Scientist: The target is the head-to-tail stopper: MIDEAVLPHLVDVLTAGTRTDRYGNEVEDWASPSRQSARAWMQQQTSAEETDQRNAQIGEWTLICNPVDVDGNPLAVTGASRVEWNSSTFEVAGPAGPAWSPEELHHYEVRLRVVEG

The starting binder is an antibody Fv: VH: DVQLQESGPSLVKPSQTLSLTCSVTGDSSKIYYLSWIRKFPGNRLEYMGYVNRKGKAKYNPSLKSRISITRDTSKNQYYLDLNSVTTEDTATYYCANGQMDYWGQGTLVTVSA VL: DIVLTQSPATLSVTPGNSVSLSCRASQSIYYFLHWYQQKSHESPRLLIKYASELESGIPSRFRGRGRGTRFRLSINSVETEDFGMYFCQQLFKFPFTFGGGTKLEIK

Modelled complex:
Amino acid sequence: MIDEAVLPHLVDVLTAGTRTDRYGNEVEDWASPSRQSARAWMQQQTSAEETDQRNAQIGEWTLICNPVDVDGNPLAVTGASRVEWNSSTFEVAGPAGPAWSPEELHHYEVRLRVVEG
Amino acid sequence: DVQLQESGPSLVKPSQTLSLTCSVTGDSSKIYYLSWIRKFPGNRLEYMGYVNRKGKAKYNPSLKSRISITRDTSKNQYYLDLNSVTTEDTATYYCANGQMDYWGQGTLVTVSA
Amino acid sequence: DIVLTQSPATLSVTPGNSVSLSCRASQSIYYFLHWYQQKSHESPRLLIKYASELESGIPSRFRGRGRGTRFRLSINSVETEDFGMYFCQQLFKFPFTFGGGTKLEIK
Repeated sequence: MIDEAVLPHLVDVLTAGTRTDRYGNEVEDWASPSRQSARAWMQQQTSAEETDQRNAQIGEWTLICNPVDVDGNPLAVTGASRVEWNSSTFEVAGPAGPAWSPEELHHYEVRLRVVEG
Repeated sequence: DVQLQESGPSLVKPSQTLSLTCSVTGDSSKIYYLSWIRKFPGNRLEYMGYVNRKGKAKYNPSLKSRISITRDTSKNQYYLDLNSVTTEDTATYYCANGQMDYWGQGTLVTVSA
Repeated sequence: DIVLTQSPATLSVTPGNSVSLSCRASQSIYYFLHWYQQKSHESPRLLIKYASELESGIPSRFRGRGRGTRFRLSINSVETEDFGMYFCQQLFKFPFTFGGGTKLEIK
């Protein structure tokens, strides 16, 4: 795991619950999402053309964090997860990849996109 | 903005305890982890350890029971104590925040009889 | 402890030319590597975070790249203020060890 001393940001990871619809299907339920706070590094990904743009709330981001929240519980990051940080909301924009040491799962590396509006 | 500054004696005798203070001024809310790093003659850097706001510390195993890093919650000050020093502890000592983007100016401590 | 080996130990360059500095880790550290500049009588200055992220306020002529065990810091069109010592540091496994440094000097 990354030592939290070198992770500058505190983020919230939100995960939808599930419910059964009238047809018996399991669907997402955002009425009461679960929320976990985690120490992280929010890295903005920019193209060469976007290097000087002042719009930090638009574009691709990478969330770098441990597989645990601030309370030591396993951190749930799925394709349906959302991240809140710095008064912005982000959605997962691709497969979350665990990053590995030879001995254990070391950290998560999650691509994000800013949610407009 | 935040500023860090080391202070303490510049000369310490062998077998004594080296005691340094890191004073934080400005926006101290930017300092959650405080690290100590030293630079030996010959440009070798050593990460010594850290302490967080709650007083939890972690130390380089090379320093083991000789090192203590603490904080005074009322003064925005952080302390390094290194026990039983030898001439090999002669170095410039720095404090830095956890992200390592803020560093103190450094203070040279010479260990000499 | 994870050992970082920097090469070359000294690199002489004429201002305006480009250079590349090397840092090699004794085991994979993924991208958990910072680069620092230190001029005489100054504190270290953070240049690059996590192998490739440029620190705020650092000129874009500095670029970091690498993953795993091999990392490079590039300086395009070296300027006179760029001369000094350069260090890498790994943040993958405590203690967060440093490389032995590369001295960048005027040719």

Where do they meet?

Colleague: At the target's N-terminal loop, Ile2 to Pro8, and nearby strands carrying Trp41, Ile64, Trp100, His107 and Glu109. Every structure and outcome here is computed, not measured. Binder residues take H: or L: for the heavy or light chain, and target residues have no prefix. Numbering is sequential along each chain.

Scientist: How would you describe the impact of L:Tyr31Arg with L:Phe32Arg?

Colleague: Negative, most likely, so the start remains our reference, the best design so far. Its tyrosine hydrogen-bonds to His107 and Glu109 and touches Ile64, while its phenylalanine meets Ile2 and His107. The variant cannot be placed reliably. Two charges may suit this partly hydrophobic patch poorly.

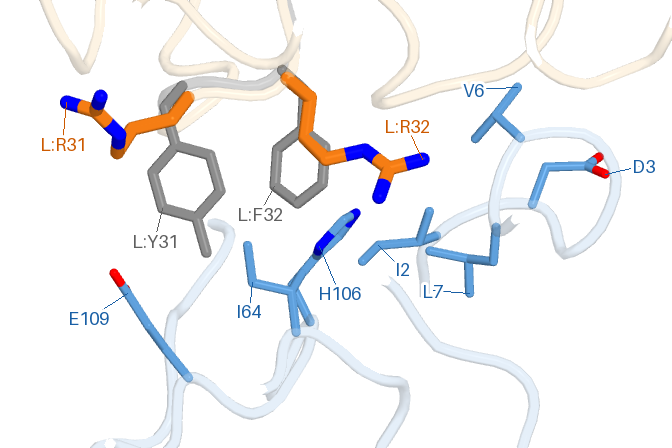
L:Tyr31Arg and L:Phe32Arg overlaid on the earlier pose near Ile2, Ile64 and Glu109, with old side chains gray, new ones orange and target residues blue. Each close-up shows one of several predicted models, with close polar atoms joined by dashes; the discussion ignores those that don't recur across predictions.

Scientist: Would H:Tyr50Arg, L:Tyr31Asp, L:Tyr50Asp and L:Leu91Lys compromise the hold?

Colleague: Yes, severely, by prediction. The original residues cover Asp3, Ala5, Val6, Trp41 and Ile64, and no dependable pose emerges without them. Burying charges against so much nonpolar surface is probably costly.

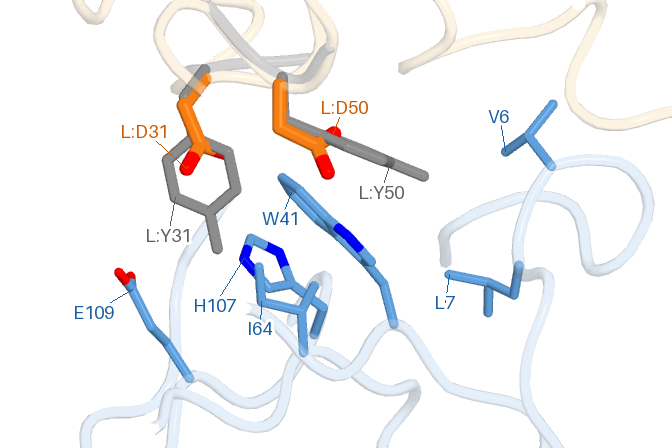
L:Tyr31Asp and L:Tyr50Asp overlaid on the earlier pose near Val6, Trp41 and Glu109.

Scientist: Would a variant with H:Tyr33Val and H:Gln99Val bind less well than the reference?

Colleague: No, it is predicted to bind better and becomes the reference. H:Val33 keeps Ala5 but releases Glu4, which now touches H:Tyr50 and hydrogen-bonds to H:Asn52. H:Val99 still meets Pro8, and L:Phe96 gains Ala5. Smaller side chains may let the target loop settle closer.

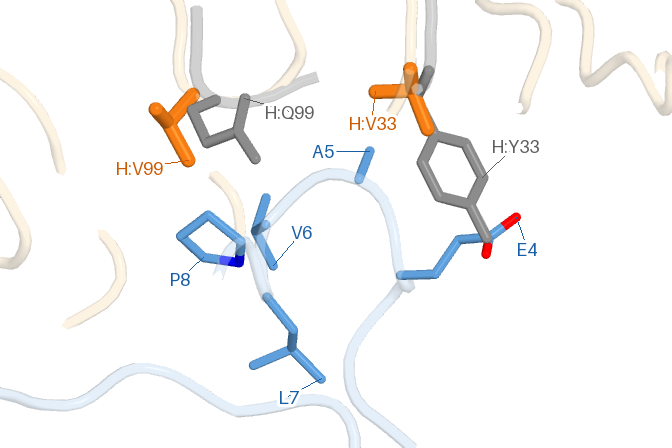
H:Gln99Val and H:Tyr33Val beside Glu4, Ala5 and Pro8.

Scientist: In deciding what to keep, should we expect worse binding from H:Tyr32Ile with H:Gly98Met?

Colleague: Yes, the prediction is worse than the reference. Isoleucine retains the tyrosine's contact with Pro8 but loses Glu4, as does H:Tyr50. Methionine finds no lasting partner where glycine grazed Ala5, so its bulk seems to buy nothing.

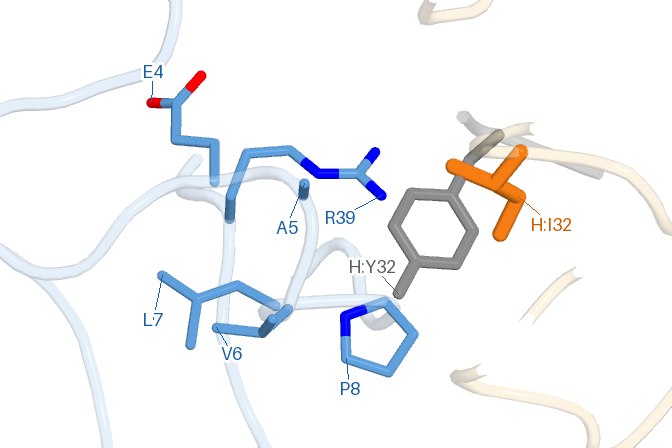
H:Tyr32Ile beside Glu4 and Pro8.

Scientist: What would you expect from H:Tyr32Lys with L:Leu91Ala?

Colleague: Expect much weaker binding. In the reference, the tyrosine lies against Glu4 and Pro8, and the leucine against Val6. The variant's placement is uncertain, but alanine may be too short to cover Val6, and lysine a poor substitute for the ring.

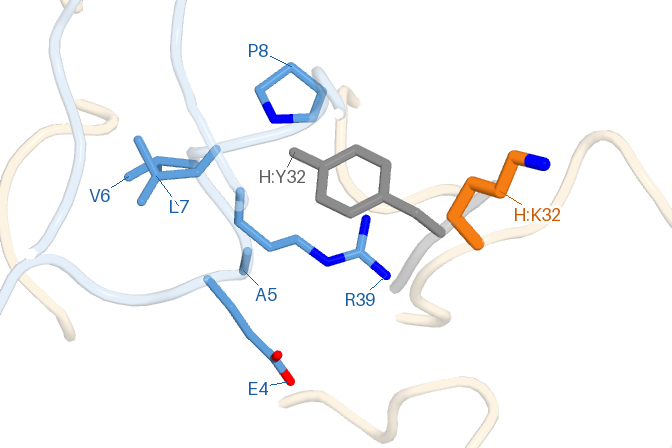
H:Tyr32Lys with Glu4, Pro8 and Arg39.

Scientist: Is L:Tyr31Met with L:Glu53Phe likely to strengthen binding?

Colleague: Yes, that is the prediction, and both changes enter the reference. Glutamate only brushed Trp41 and Gln43, whereas phenylalanine rests against both, plausibly because a ring suits tryptophan's broad face. Methionine keeps Ile64 and Glu109 without the tyrosine's hydrogen bond. L:Lys49 gains a hydrogen bond to Gln43, while H:Tyr50 loses Glu4.

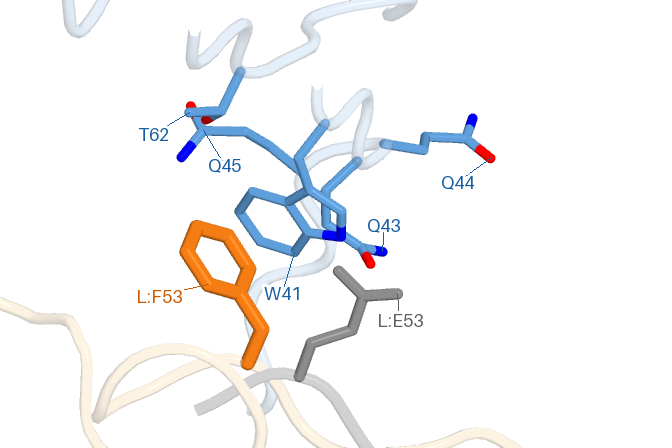
L:Glu53Phe beside Trp41 and Gln43.

Scientist: What is the impact of H:Tyr50Leu with L:Phe53Lys?

Colleague: Strongly negative, most likely. These changes remove the tyrosine that hydrogen-bonds to Asp3 and covers Ala5, along with the ring against Trp41 and Gln43. No trustworthy pose remains, and either loss could be responsible.

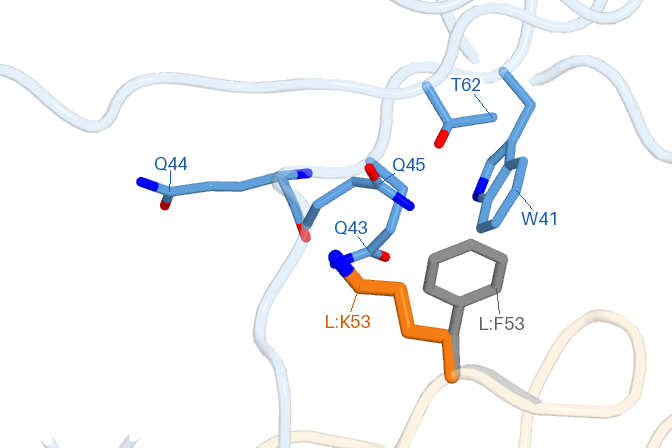
L:Phe53Lys overlaid on the earlier pose near Trp41 and Gln43.

Scientist: Would H:Tyr32Trp, H:Lys58His, H:Gly98Tyr and L:Phe92His loosen the hold?

Colleague: Yes, a looser hold is expected. Tryptophan keeps Leu7 and Pro8, reaches Arg39 and hydrogen-bonds to the backbone of Glu4 and Ala5. H:Tyr98 gains Val6, and L:His92 keeps His106. However, H:Lys58's salt bridge to Asp3 disappears, H:Tyr50 loses its packing there, and L:Tyr30 loses Ala99 and its bond to Trp100. Those losses apparently outweigh the gains.

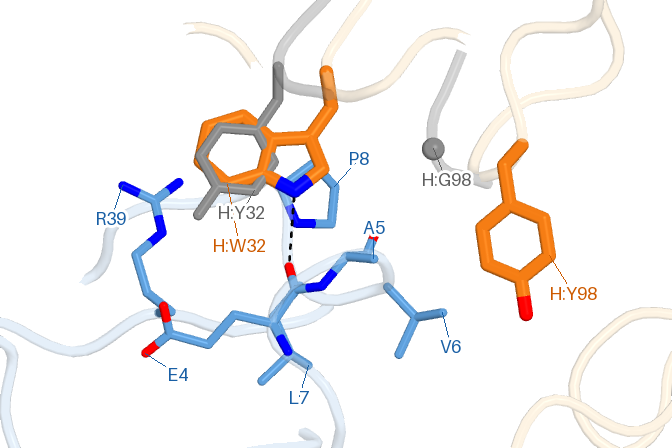
H:Tyr32Trp and H:Gly98Tyr beside Glu4 through Pro8 and Arg39.

Scientist: Would a variant with H:Tyr32Ile, H:Gly98Ala, L:Phe53Pro and L:Phe96Arg bind less well?

Colleague: Yes, far less well, as modelled. Proline keeps Gln43 but loses Trp41. Arginine merely skims Ala5 and Val6, where phenylalanine pressed against both and Asp3. Isoleucine loses Leu7, and alanine, like glycine, hardly reaches Ala5. Thinner packing in several places is the probable cause.

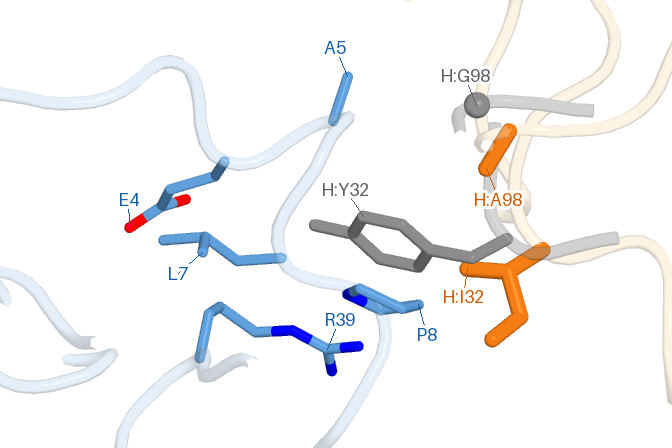
H:Tyr32Ile and H:Gly98Ala beside Ala5, Leu7 and Pro8.

Scientist: Should H:Val99Gln with L:Phe32Leu bind worse than the reference?

Colleague: No, it is expected to bind better and takes over as the reference. The restored glutamine keeps Pro8 and trades packing against Val6 for a hydrogen bond to its backbone, so valine was perhaps not the source of the earlier gain. Leucine preserves the contacts with Ile2, Ile64 and His107. L:Tyr30 gains packing with Trp100, L:Tyr50 reaches Ile64, and L:Met31's backbone bonds to Glu109, though L:Lys49's bond to Gln43 goes.

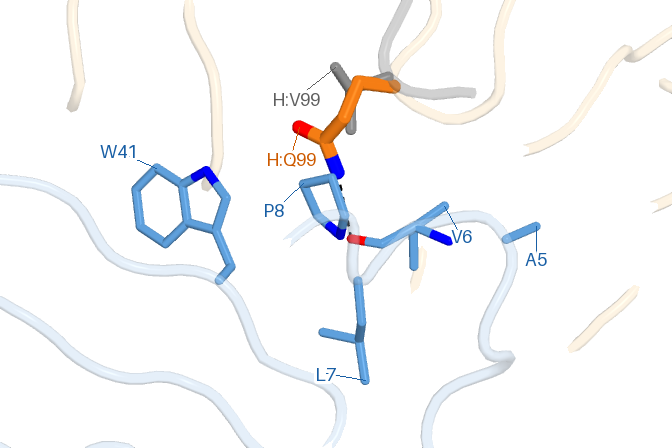
H:Val99Gln beside Val6 and Pro8.

Scientist: What would you expect from H:Tyr32Phe, L:Met31Val, L:Leu91Thr and L:Phe92Tyr?

Colleague: Expect stronger binding, probably, so all four join the reference. H:Phe32 exchanges Glu4 and Arg39 for Pro8. L:Val31 keeps only its packing with Glu109, threonine still meets Val6, and L:Tyr92 holds His106 but loses His107. Hydrogen bonds from H:Asn52 to Glu4 and L:Tyr50 to Val6 also vanish. The contacts don't explain this trial's gain.

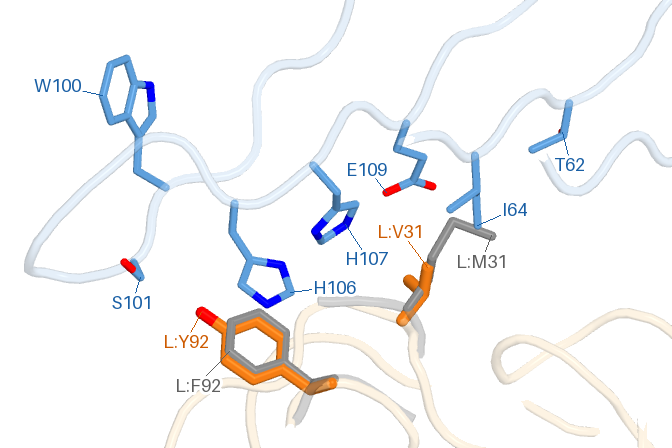
L:Phe92Tyr and L:Met31Val beside His106, His107 and Glu109.

Scientist: Is H:Lys58Pro with L:Tyr30Asn likely to strengthen binding?

Colleague: No, it is predicted to weaken it greatly. Proline cannot form the salt bridge to Asp3. Asparagine keeps His107 but loses Ala99 and Trp100, including the backbone hydrogen bond, and neighbouring L:Val31 and L:Leu32 shed contacts too. Two separate anchors seem to give way together.

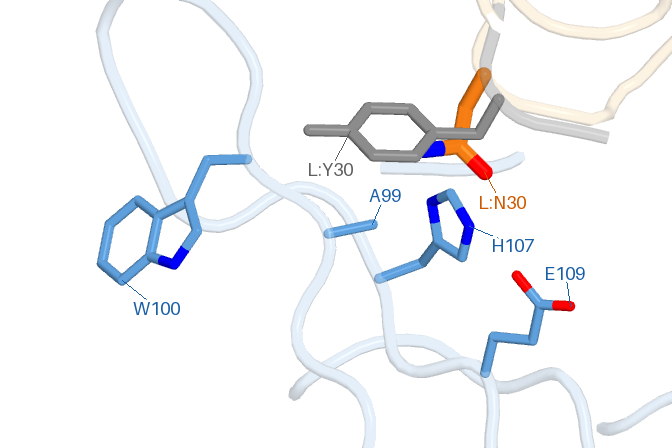
L:Tyr30Asn with Ala99, Trp100 and His107.

Scientist: How would you describe the effect of L:Val31Asp with L:Leu32Gly?

Colleague: Very negative, most likely. Valine touched Glu109, and leucine sat among Ile2, Ile64 and His107. With no reliable pose, I can only infer that aspartate repels Glu109 and glycine leaves a cavity.

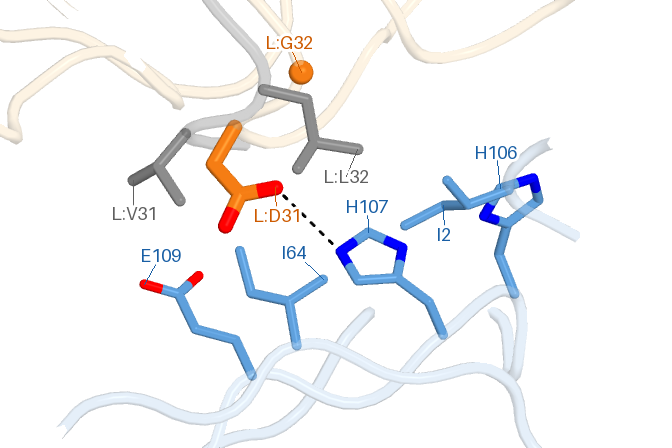
L:Val31Asp and L:Leu32Gly overlaid on the earlier pose near Ile2, Ile64 and Glu109.

Scientist: Would H:Phe32Met, L:Val31Ser, L:Leu32Asp and L:Tyr92Phe compromise the hold?

Colleague: Yes, the predicted loss is large. Aspartate loses Ile64 and scarcely reaches Ile2 or His107, methionine lets go of Pro8, and L:Tyr30 loses His107. Serine gains a hydrogen bond to Glu109 and L:Phe92 regains His107, but that seems small compensation for putting a charge beside two isoleucines.

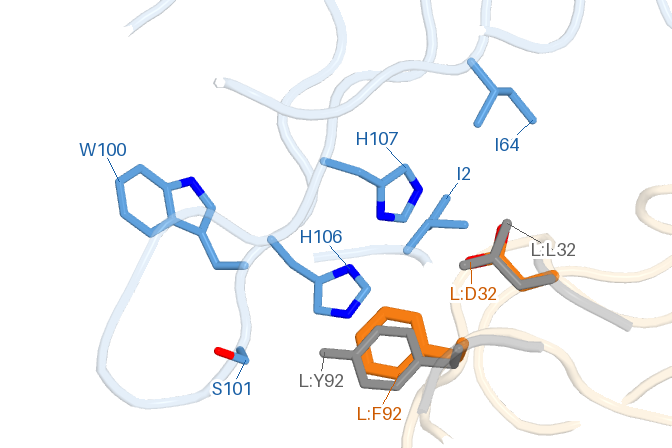
L:Tyr92Phe and L:Leu32Asp with Ile2, Ile64, His106 and His107.

Scientist: Would L:Tyr30His with L:Phe96Val bind less well than the reference?

Colleague: No, about as well by prediction, and the reference stays unchanged. Histidine loses packing with Trp100 but keeps the bond to its backbone, plus Ala99 and His107, which may suffice. Valine gives up Asp3 and Val6, H:Gln99 loses its bond to Val6, and L:Leu32 loses Ile64. Why that costs so little is unclear.

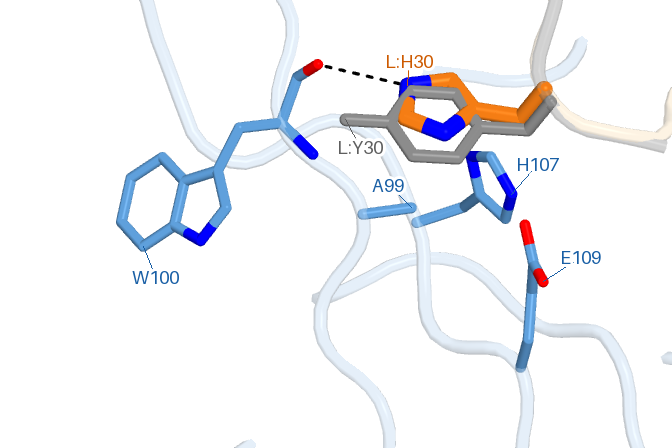
L:Tyr30His with Ala99, Trp100 and His107.

Scientist: Which design is best overall?

Colleague: The one carrying H:Tyr32Phe, H:Tyr33Val, L:Tyr31Val, L:Phe32Leu, L:Glu53Phe, L:Leu91Thr and L:Phe92Tyr. It is predicted to bind far better than the start, with a confidently modelled interface. Its sequence is: VH: DVQLQESGPSLVKPSQTLSLTCSVTGDSSKIFVLSWIRKFPGNRLEYMGYVNRKGKAKYNPSLKSRISITRDTSKNQYYLDLNSVTTEDTATYYCANGQMDYWGQGTLVTVSA VL: DIVLTQSPATLSVTPGNSVSLSCRASQSIYVLLHWYQQKSHESPRLLIKYASFLESGIPSRFRGRGRGTRFRLSINSVETEDFGMYFCQQTYKFPFTFGGGTKLEIK

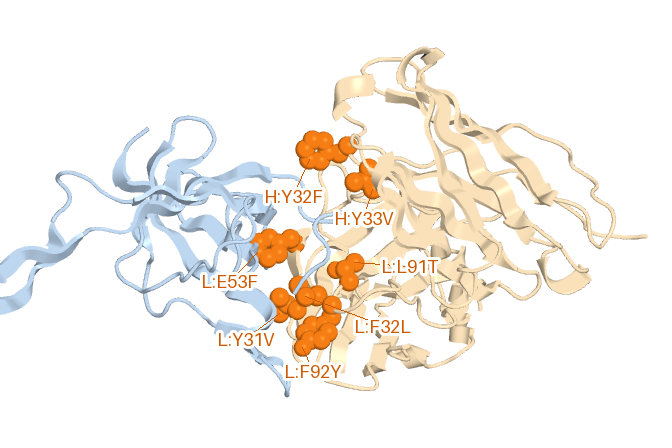
The whole final complex, with the target pale blue, the binder pale orange and side chains that differ from the start as orange spheres.

Scientist: So what does this target want from a binder?

Colleague: Every trial combines changes, so preferences at single positions are inferences. Along the target's N-terminal loop, the predictions favor H:Tyr50 and positively charged H:Lys58 at Asp3, compact H:Val33 at Ala5, and phenylalanine at H:32 against Pro8. At Val6, they favor H:Gln99 bonding to the backbone and threonine or leucine at L:91.

On the strands, they favor aromatics at L:50 and L:53 against Trp41, another at L:92 against His106, and a hydrogen-bonding ring at L:30 for Trp100's backbone. L:32 does best as a hydrophobic residue such as leucine between Ile2 and Ile64, and L:31 as valine or methionine, with L:Arg67 supplying the salt bridge to Glu109.

They argue against charges at L:31, L:32 or L:53, shrinking L:32 to glycine, and giving up the salt bridge to Asp3, even for extra contacts elsewhere.